# Mutating an antibody Fv against a Caldicellulosiruptor McjB-domain protein

The target is the microcin J25-processing protein McjB C-terminal domain-containing protein from Caldicellulosiruptor.

Target sequence, possibly a single domain of the protein: MIMGIFYILVLYKFANLQKVVEYIKRKSKKNKELTDIIQVAEKCCKIIDNNFIFEKLKLTCLKRSLILFYLCSNYKGKVSLVIGFRCEKTENHKKILGHAWIEIDDIPMFERGNVQQIYKKAYIYTI

Starting Fv, with VH and VL each numbered sequentially: VH: QVQLVESGGVVVQPGGSLRLSCAASGFTFSDHFMHWVRQAPGKGLEWVSLILNGGDDTHYSDSVKGRFTISRDNSKNSLYLQMNSLRTEDTALYYCAKQSLPDPENMYIDAWGQGTLVTVSS VL: QSVLTQPPSASGTPGQRVTISCSGSSAILGYRGVNWYQHLPGTAPKLLIYSNDNRPSGVPDRFSGSKSGTSASLAISGLQSEDEADYYCAAPDPKPSEVFGGGTKLTVL

Predicted structure:
């Protein structure tokens, strides 16, 4: 579990997003019920969403979502990594702001806001 | 194999209009943001425009804003640049460029076309 | 200032190590890092390094990148005659998408 999370973060650092999501899909056994994966993922969120730990591990919304995607990857149903973007207008400029989350059976999980309403989906990878 | 093939570059007069096209193959076009980047003779690369994968979100450099329009047709795997009110300083080789998967932490161009030459001259 | 600054030229002899610098504001370089492109005139530009120090598949390991504060560097070890090209640093910008440096013409003596 912890070694797998470390490997995911190392693989992302030294390769790319595509390599990470393909690795997670290849290792997925799809043999767990929803309640099993939610219990593990919620414990992980309680730990990594602590401000001190989040900053110390240099986590981001994408890295957080890759960890959760990995932890939920054995779910027998549908798990997706989702990346969305929104444009924020200021005076004479537009800014592109990105966010990453996971969806279980097409429902955003472990998010506080209405990410599907705020962001336009740009990338979806499903296992 | 990823391929990007630009077309439509010709000689035009100042004040004229021109539409560039880029045919994409070898990847899932609708998953990627797309760019136009240009290189004027004897100059470096200059970013021109960006379009997000859905086609509704567009961004332009200040040098072309209001004159150029980027668009895409995901059903035809095609990217376009409509250039209006052309100026002599728009003379350049125009590249179609593919962004990596839309990763908010890693943003880079991972494939380029050969370019199409636009000459704006009287 | 948001402009990325590169030396206009660099040179080296075969087998040596050459570095090409790229300077910019901490805002632009700190946002998503620096990408490096090789451009042989008459061909399409090619990605060498992304996000400071990542080398894509197919790029020789004698190419490496680094970033420190307001400066980034591309290093080429074991210099070869085919490395003679233009080299551009670039950085993502949240306002528009990409800012390019002015380019460095590398000559292999």
């Amino acid at each position: 579990m912890i070694m797998g999370i470390f490997y995911i973060l190392v693989l992302y650092k030294f390769a790319n997003l595509q390599k990470v999501v393909e690795y997670i899909k290849r290792k997925s056994k799809k043999n767990k019920e929803l309640t099993d994966i939610i219990q593990v993922a919620e414990k992980c969120c309680k730990i990594i969403d602590n401000n001190f730990i989040f900053e110390k591990l240099k986590l981001t919304c994408l890295k957080r979502s890759l960890i959760l995607f990995y932890l939920c990857s054995n779910y027998k149903g549908k798990v997706s990594l989702v990346i969305g973007f929104r444009c924020e207008k200021t005076e004479n400029h537009k800014k592109i702001l990105g966010h990453a989350w996971i969806e279980i059976d097409d429902i955003p999980m472990f998010e506080r806001g209405n990410v599907q309403q705020i962001y336009k989906k740009a990338y979806i990878y499903t296992i | 194999q990823v391929q990007l093939v630009e077309s439509g570059g010709v000689v035009v007069q100042p004040g004229g209009s021109l539409r560039l096209s880029c045919a994409a193959s070898g990847f899932t076009f609708s998953d990627h943001f797309m760019h136009w980047v240009r290189q004027a003779p004897g100059k470096g690369l200059e970013w021109v425009s960006l379009i997000l994968n859905g086609g509704d979100d567009t961004h332009y450099s200040d040098s072309v804003k209001g004159r150029f329009t980027i668009s895409r047709d995901n059903s035809k795997n095609s990217l376009y640049l409509q250039m209006n009110s052309l100026r002599t300083e728009d003379t350049a080789l125009y590249y179609c460029a593919k962004q990596s998967l839309p990763d908010p932490e890693n943003m880079y161009i991972d494939a380029w076309g050969q370019g199409t030459l636009v000459t704006v001259s009287s | 200032q948001s402009v990325l600054t590169q030396p206009p030229s660099a040179s080296g002899t075969p087998g040596q190590r050459v570095t090409i610098s790229c300077s910019g504001s901490s805002a632009i370089l700190g946002y998503r890092g620096v990408n490096w492109y090789q451009h042989l005139p008459g061909t399409a530009p090619k990605l060498l390094i992304y996000s400071n120090d990542n080398r894509p598949s197919g790029v020789p390991d004698r190419f490496s990148g680094s970033k420190s504060g307001t400066s980034a560097s591309l290093a080429i070890s074991g210099l070869q005659s085919e490395d003679e090209a233009d080299y551009y640093c670039a950085a993502p910008d949240p306002k528009p998408s990409e800012v390019f440096g002015g380019g460095t013409k590398l000559t292999v003596l």

All structures and outcomes here are computed predictions, and none has been tested at the bench.

## VL P94A

The VL P94A variant's predicted binding falls far short of the starting design's. VL P94, in CDR-L3, only grazes target K94, K95 and I96, yet with alanine there the Fv has no reliable bound pose. Such light contact hardly explains the loss. Proline restricts the backbone, so this one may hold the loop in a useful shape. The starting design remains the reference.

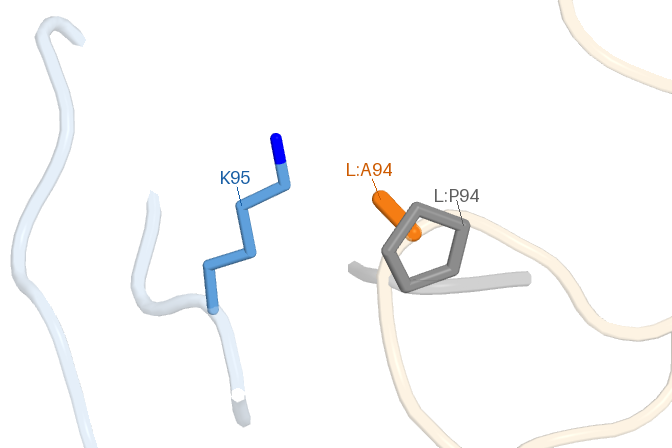
VL P94A near target K95, with the old side chain in gray, the new one in orange and target residues in blue. These views use one predicted model apiece and draw its polar contacts as dashes; the description keeps to bonds found in a majority of the models.

## VH D31E

For this binder, VH D31E is predicted to be roughly binding-neutral. The aspartate in CDR-H1 brushes target A122, while glutamate, one methylene longer with the same charge, rests against target Y123. That added contact apparently counts for little, and the reference keeps VH D31.

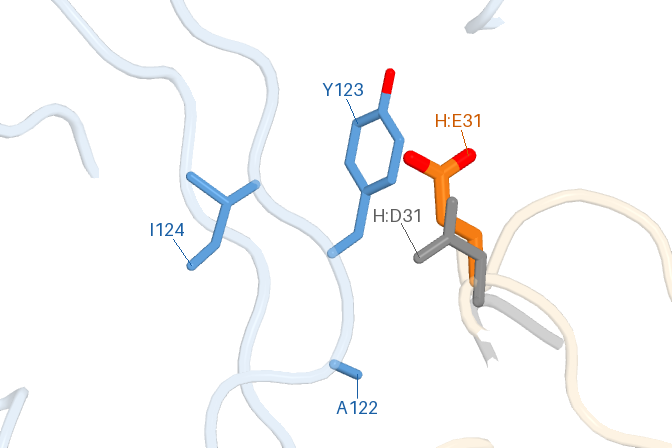
VH D31E beside target A122, Y123 and I124.

## VH P104E + VL Y50L

The VH P104E + VL Y50L mutant is expected to bind far less avidly than the reference. VH P104, in CDR-H3, lies against target strand residues I83 and G98, and the framework residue VL Y50 hydrogen-bonds to the backbone of target A15. The mutant has no dependable pose from which to read new contacts.

Glutamate brings charge to a largely nonpolar contact, and leucine has no hydroxyl for the hydrogen bond. Either could be responsible, and neither is kept.

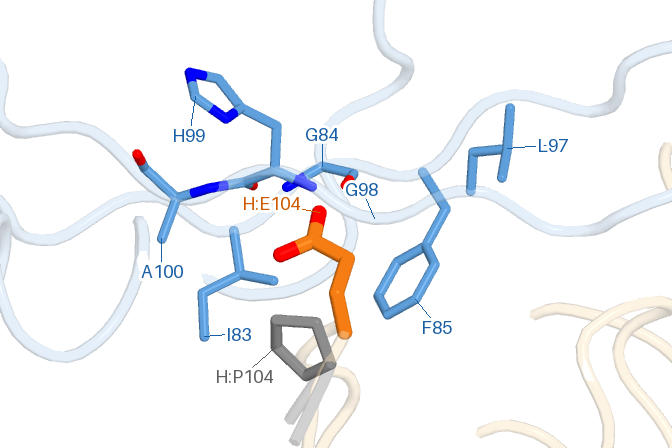
VH P104E laid onto the reference pose, among target residues including I83, F85, G98 and H99.

## VL R32K + VL D53F

For VL R32K + VL D53F, predicted binding is higher. VL position 32, in CDR-L1, makes no persistent target contact as either arginine or lysine. In CDR-L2, VL D53 likewise has none, but the phenylalanine that replaces it settles against target F14 on a helix. Elsewhere, VH M107 gains contact with target F85.

A nonpolar ring is a natural partner for target F14 and plausibly contributes, although the two mutations are not tested separately. Both are carried forward in the new reference.

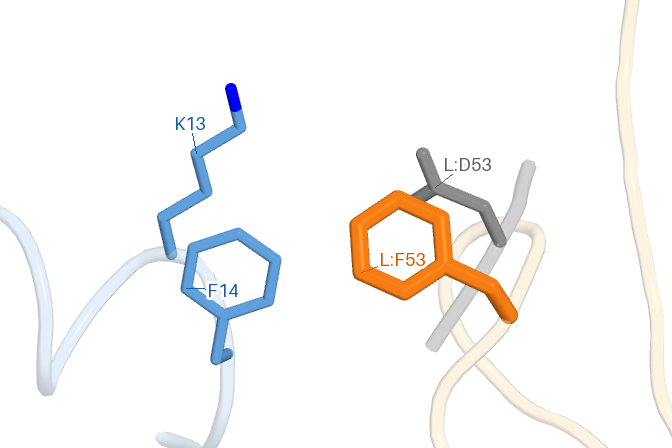
VL D53F next to target K13 and F14.

## VL F53M

The VL F53M variant's modelled binding parallels that of the reference. Phenylalanine sits against target F14, whereas methionine only skims target K13 and F14. Meanwhile VL N54 gains a hydrogen bond to the backbone of target K13, and VH E105 loses its packing against target Y12.

These shifts may offset one another. An aromatic ring does not seem essential here, since a flexible nonpolar side chain does about as well. VL F53 stays.

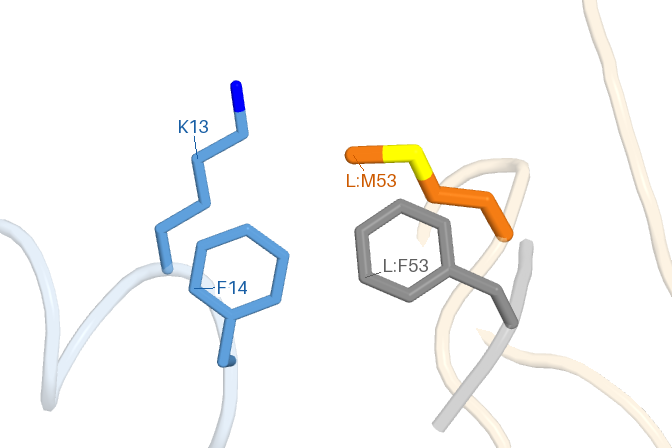
VL F53M alongside target K13 and F14.

## VL N54K

VL N54K is computed to leave binding essentially unchanged. The asparagine in CDR-L2 leans on target F14. Lysine instead hydrogen-bonds to the backbone of target Y12, K13 and A15, a fitting role for an amino group that can donate to several carbonyls. VH M107, however, loses contact with target F85.

The new bonds may only repay the lost packing and the cost of ordering and desolvating a long, charged side chain. The reference retains VL N54.

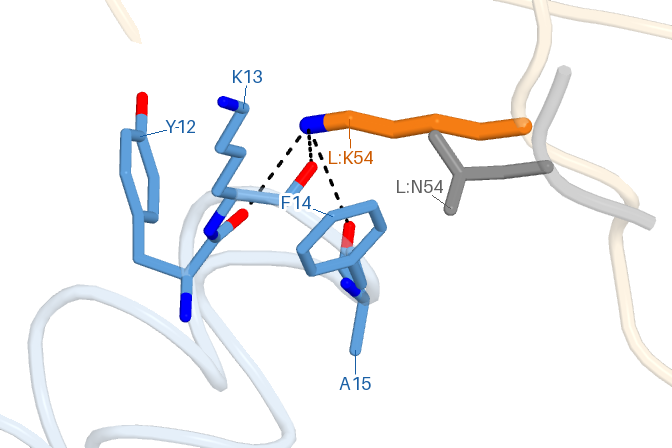
VL N54K with target Y12, K13, F14 and A15.

## VH H32Y + VH N53D

The VH H32Y + VH N53D mutant should, by prediction, bind less avidly than the reference. VH position 32, in CDR-H1, has no lasting target contact before or after. VH N53, in CDR-H2, both touches target A122 and hydrogen-bonds to its backbone. Aspartate keeps the touch but loses the bond.

An amide can donate a hydrogen bond and a carboxylate cannot, which offers a likely explanation, though an indirect effect of the tyrosine remains possible. Both mutations are dropped.

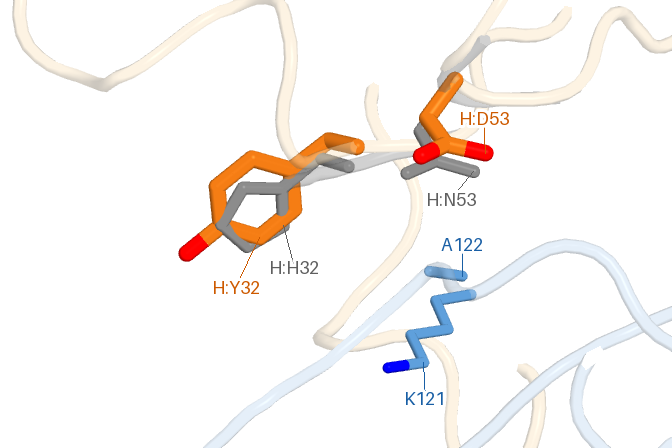
VH N53D and VH H32Y, shown with target K121 and A122.

## VL P96A

With VL P96A, computed binding to the target goes up. The proline in CDR-L3 rests on target I96, while alanine makes no consistent target contact. The other changes appear in the heavy chain: VH D31 gains packing against target Y123, VH D103 against target L17 and VH P104 against target L62. VH P104 and VH M107 both lose contact with target F85.

The benefit therefore looks indirect. Removing this proline may relax CDR-L3 and let the heavy-chain loops seat differently. VL P96A joins VL R32K and VL D53F in the reference.

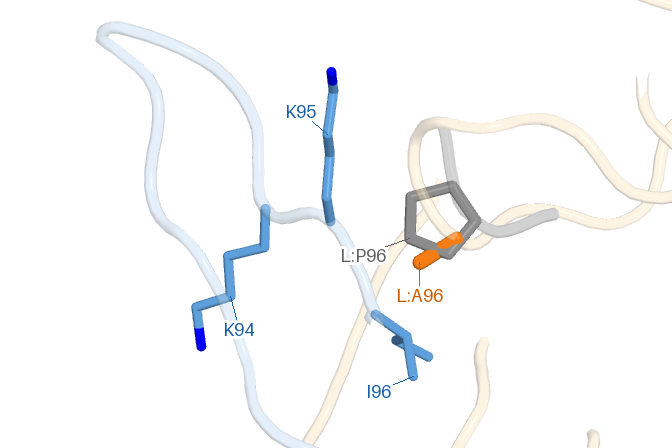
VL P96A near target K94, K95 and I96.

## VH L52R + VH D57E

The VH L52R + VH D57E variant underperforms the reference by a wide margin in predicted binding. Both positions lie in CDR-H2. VH L52 lightly touches target F85 and I96, and arginine there forms a hydrogen bond to the backbone of target F85. VH D57 contacts target C87 and makes a salt bridge with target K120, but glutamate keeps only the first of these. VH D56 picks up packing against target K120, and VH D31 loses target Y123.

A charge beside two hydrophobic residues could be costly, as could the broken salt bridge. Their shares cannot be separated, and the reference is unchanged.

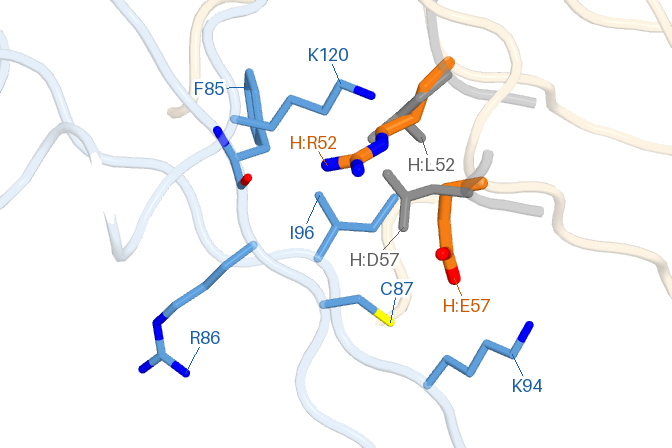
VH L52R and VH D57E among target residues including F85, C87, I96 and K120.

## VH L52M

For this binder, VH L52M neither helps nor hinders predicted binding appreciably. Methionine packs against target F85 and I96, which leucine only grazes. The site appears to accept either nonpolar side chain without rewarding the closer fit. This is compatible with arginine being a poor match in the previous variant, but does not establish it. VH L52 is retained.

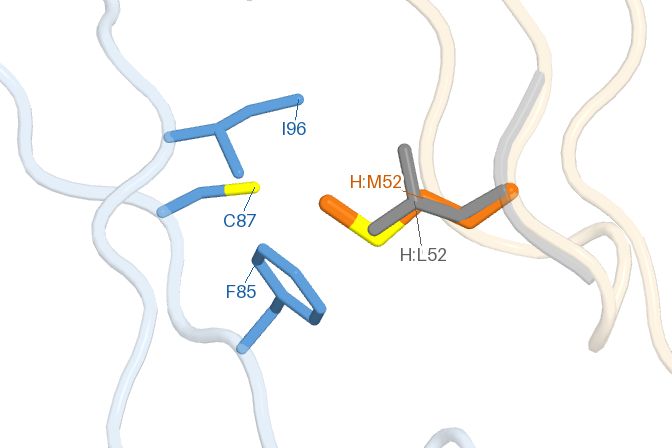
VH L52M beside target F85, C87 and I96.

## VH T58S + VH L101Y

The VH T58S + VH L101Y mutant is predicted to bind much less avidly than the reference. In CDR-H2, VH position 58 keeps its backbone hydrogen bond to target K94, which does not directly involve the side chain. In CDR-H3, tyrosine lies against target Y123 just as VH L101 does. The contact that disappears is between VH F33 and target A122.

The bulkier tyrosine might shift the neighbouring packing, but the contacts say little about so large a drop, and the serine cannot be cleared. Neither mutation is carried forward.

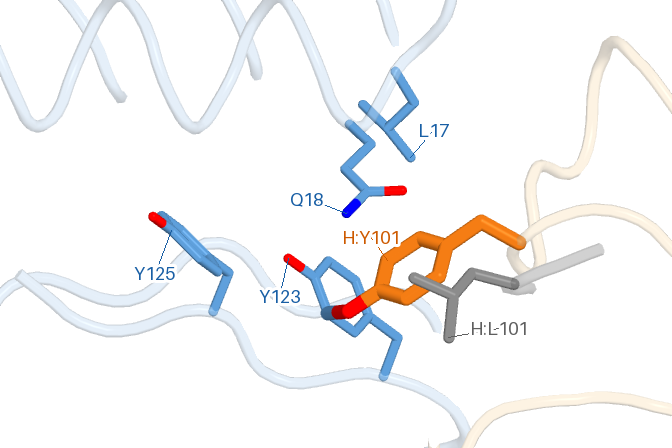
VH L101Y with target L17, Q18, Y123 and Y125.

## VH P104K + VH N106E

For VH P104K + VH N106E, modelled binding is far lower. In the reference, VH P104 nestles against target L62, I83 and G98, and VH N106 hydrogen-bonds to target Y12. With both CDR-H3 residues replaced, no trustworthy pose emerges.

Lysine is long and charged where proline is compact and nonpolar, and glutamate turns a neutral hydrogen-bonding group into an anion. Either change could unsettle the loop, and both are discarded.

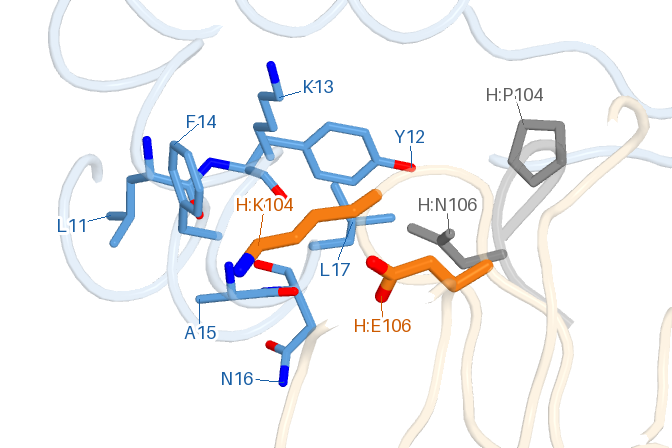
VH P104K and VH N106E laid onto the reference pose, with the target stretch from L11 to L17, including Y12.

## VH P104D

The VH P104D variant's expected binding is far below the reference's. Aspartate replaces the proline that contacts target L62, I83 and G98, and again the Fv finds no convincing pose.

This time a single substitution is enough. Together with the glutamate and lysine variants, it suggests that this site rejects charge, that CDR-H3 needs proline's rigidity, or both. No uncharged replacement is tested to tell these apart. VH P104 stays.

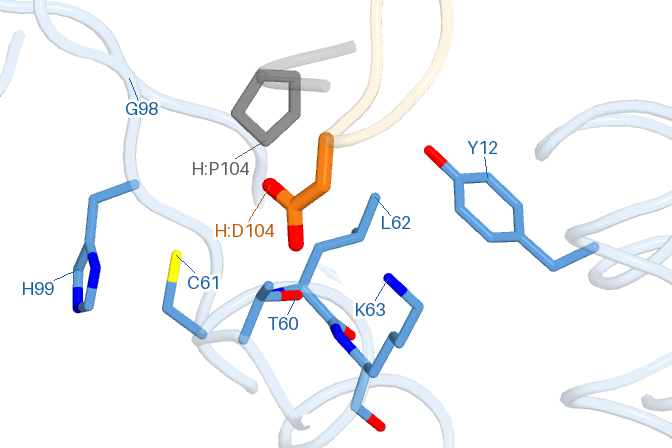
VH P104D laid onto the reference pose, near target residues including Y12, T60, L62, K63 and G98.

## VL A96V

VL A96V comes out approximately binding-neutral in the prediction. Neither alanine nor valine holds a target contact from this CDR-L3 position, although VH D103 loses its packing against target Y12 and L17 in the variant.

Since valine does about as well as alanine, the earlier gain probably owes more to removing proline than to alanine's small size. The reference keeps VL A96.

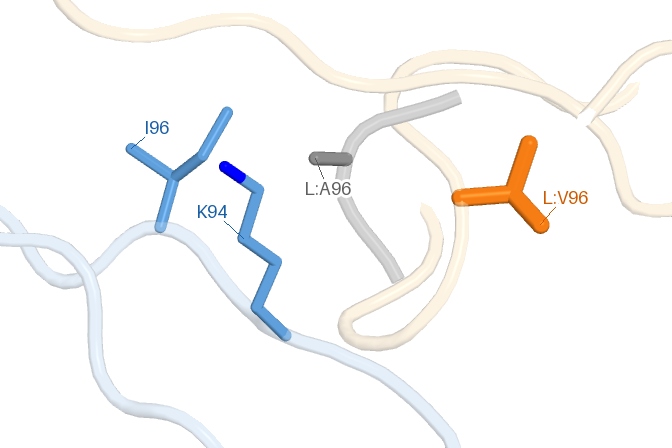
VL A96V near target K94 and I96.

## VH L101T

The VH L101T mutant is expected to bind far more weakly than the reference. Threonine still touches target Y123, as leucine does, so the contacts alone do not explain the drop.

Threonine is shorter, more polar and branched closer to the backbone, so it may cover the target's ring less well or distort CDR-H3. With the tyrosine-containing variant also faring poorly, leucine's particular size and shape may matter. VH L101 is kept.

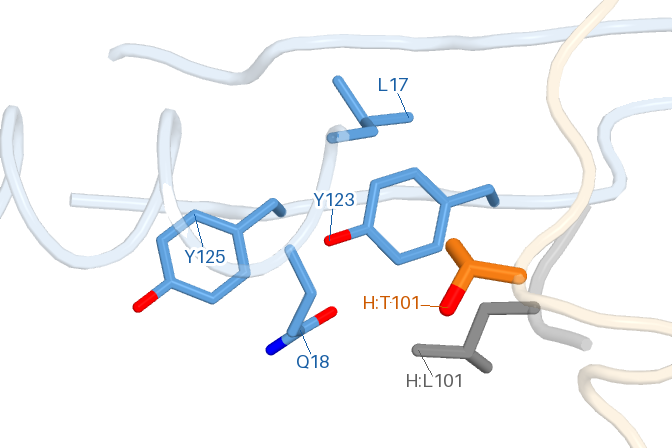
VH L101T with target L17, Q18, Y123 and Y125.

## The resulting design

The best design overall carries VL R32K + VL D53F + VL P96A and an unchanged VH. Its interface is modelled with confidence, and its predicted binding is far better than the starting design's.

Final Fv: VH: QVQLVESGGVVVQPGGSLRLSCAASGFTFSDHFMHWVRQAPGKGLEWVSLILNGGDDTHYSDSVKGRFTISRDNSKNSLYLQMNSLRTEDTALYYCAKQSLPDPENMYIDAWGQGTLVTVSS VL: QSVLTQPPSASGTPGQRVTISCSGSSAILGYKGVNWYQHLPGTAPKLLIYSNFNRPSGVPDRFSGSKSGTSASLAISGLQSEDEADYYCAAPDPKASEVFGGGTKLTVL

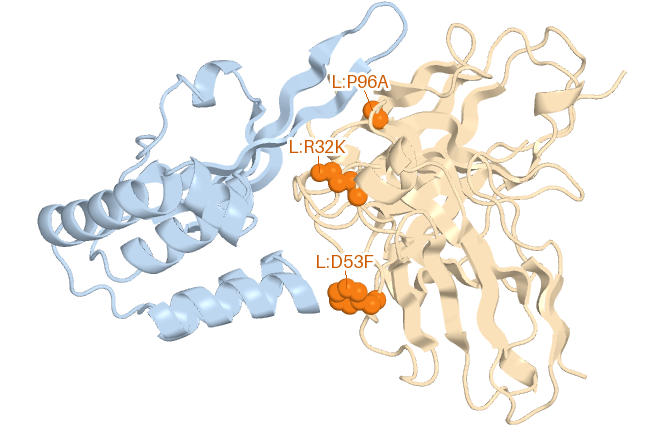
The whole final complex, with the target in pale blue, the binder in pale orange and side chains that differ from the start as orange spheres.

## What this target wants from a binder

The predictions favor an interface centred on CDR-H3, with leucine at VH 101 against target Y123 and proline at VH 104 against target L62, I83 and G98. VH P102 and VH F33 add nonpolar packing on target F85 and A122, though neither is mutated here. The loop's polar residues supply the rest: VH D103 and VH N106 hydrogen-bond to target Y12, while VH E105 hydrogen-bonds to target T60 and forms a salt bridge with target K63.

In CDR-H2, the favored arrangement has an amide at VH 53 for the backbone of target A122 and aspartates at VH 56 and 57 for target K120. Leucine or methionine suits VH 52. In the light chain, it has tyrosine at VL 50 bonding to target A15 and N16, and phenylalanine or methionine at VL 53 near target F14. The support for VH N53, VH D57 and VL Y50, and for replacing VL D53, comes from paired mutations and is less certain. CDR-L3 does best with proline at VL 94 and alanine or valine at VL 96.

The predictions argue against charge at VH 104, threonine and possibly tyrosine at VH 101, and alanine at VL 94. Extra contacts alone, as with VH D31E, VH L52M and VL N54K, bring no clear predicted gain. They seem to matter less than preserving the shape of the loops and the fit of CDR-H3 against the target.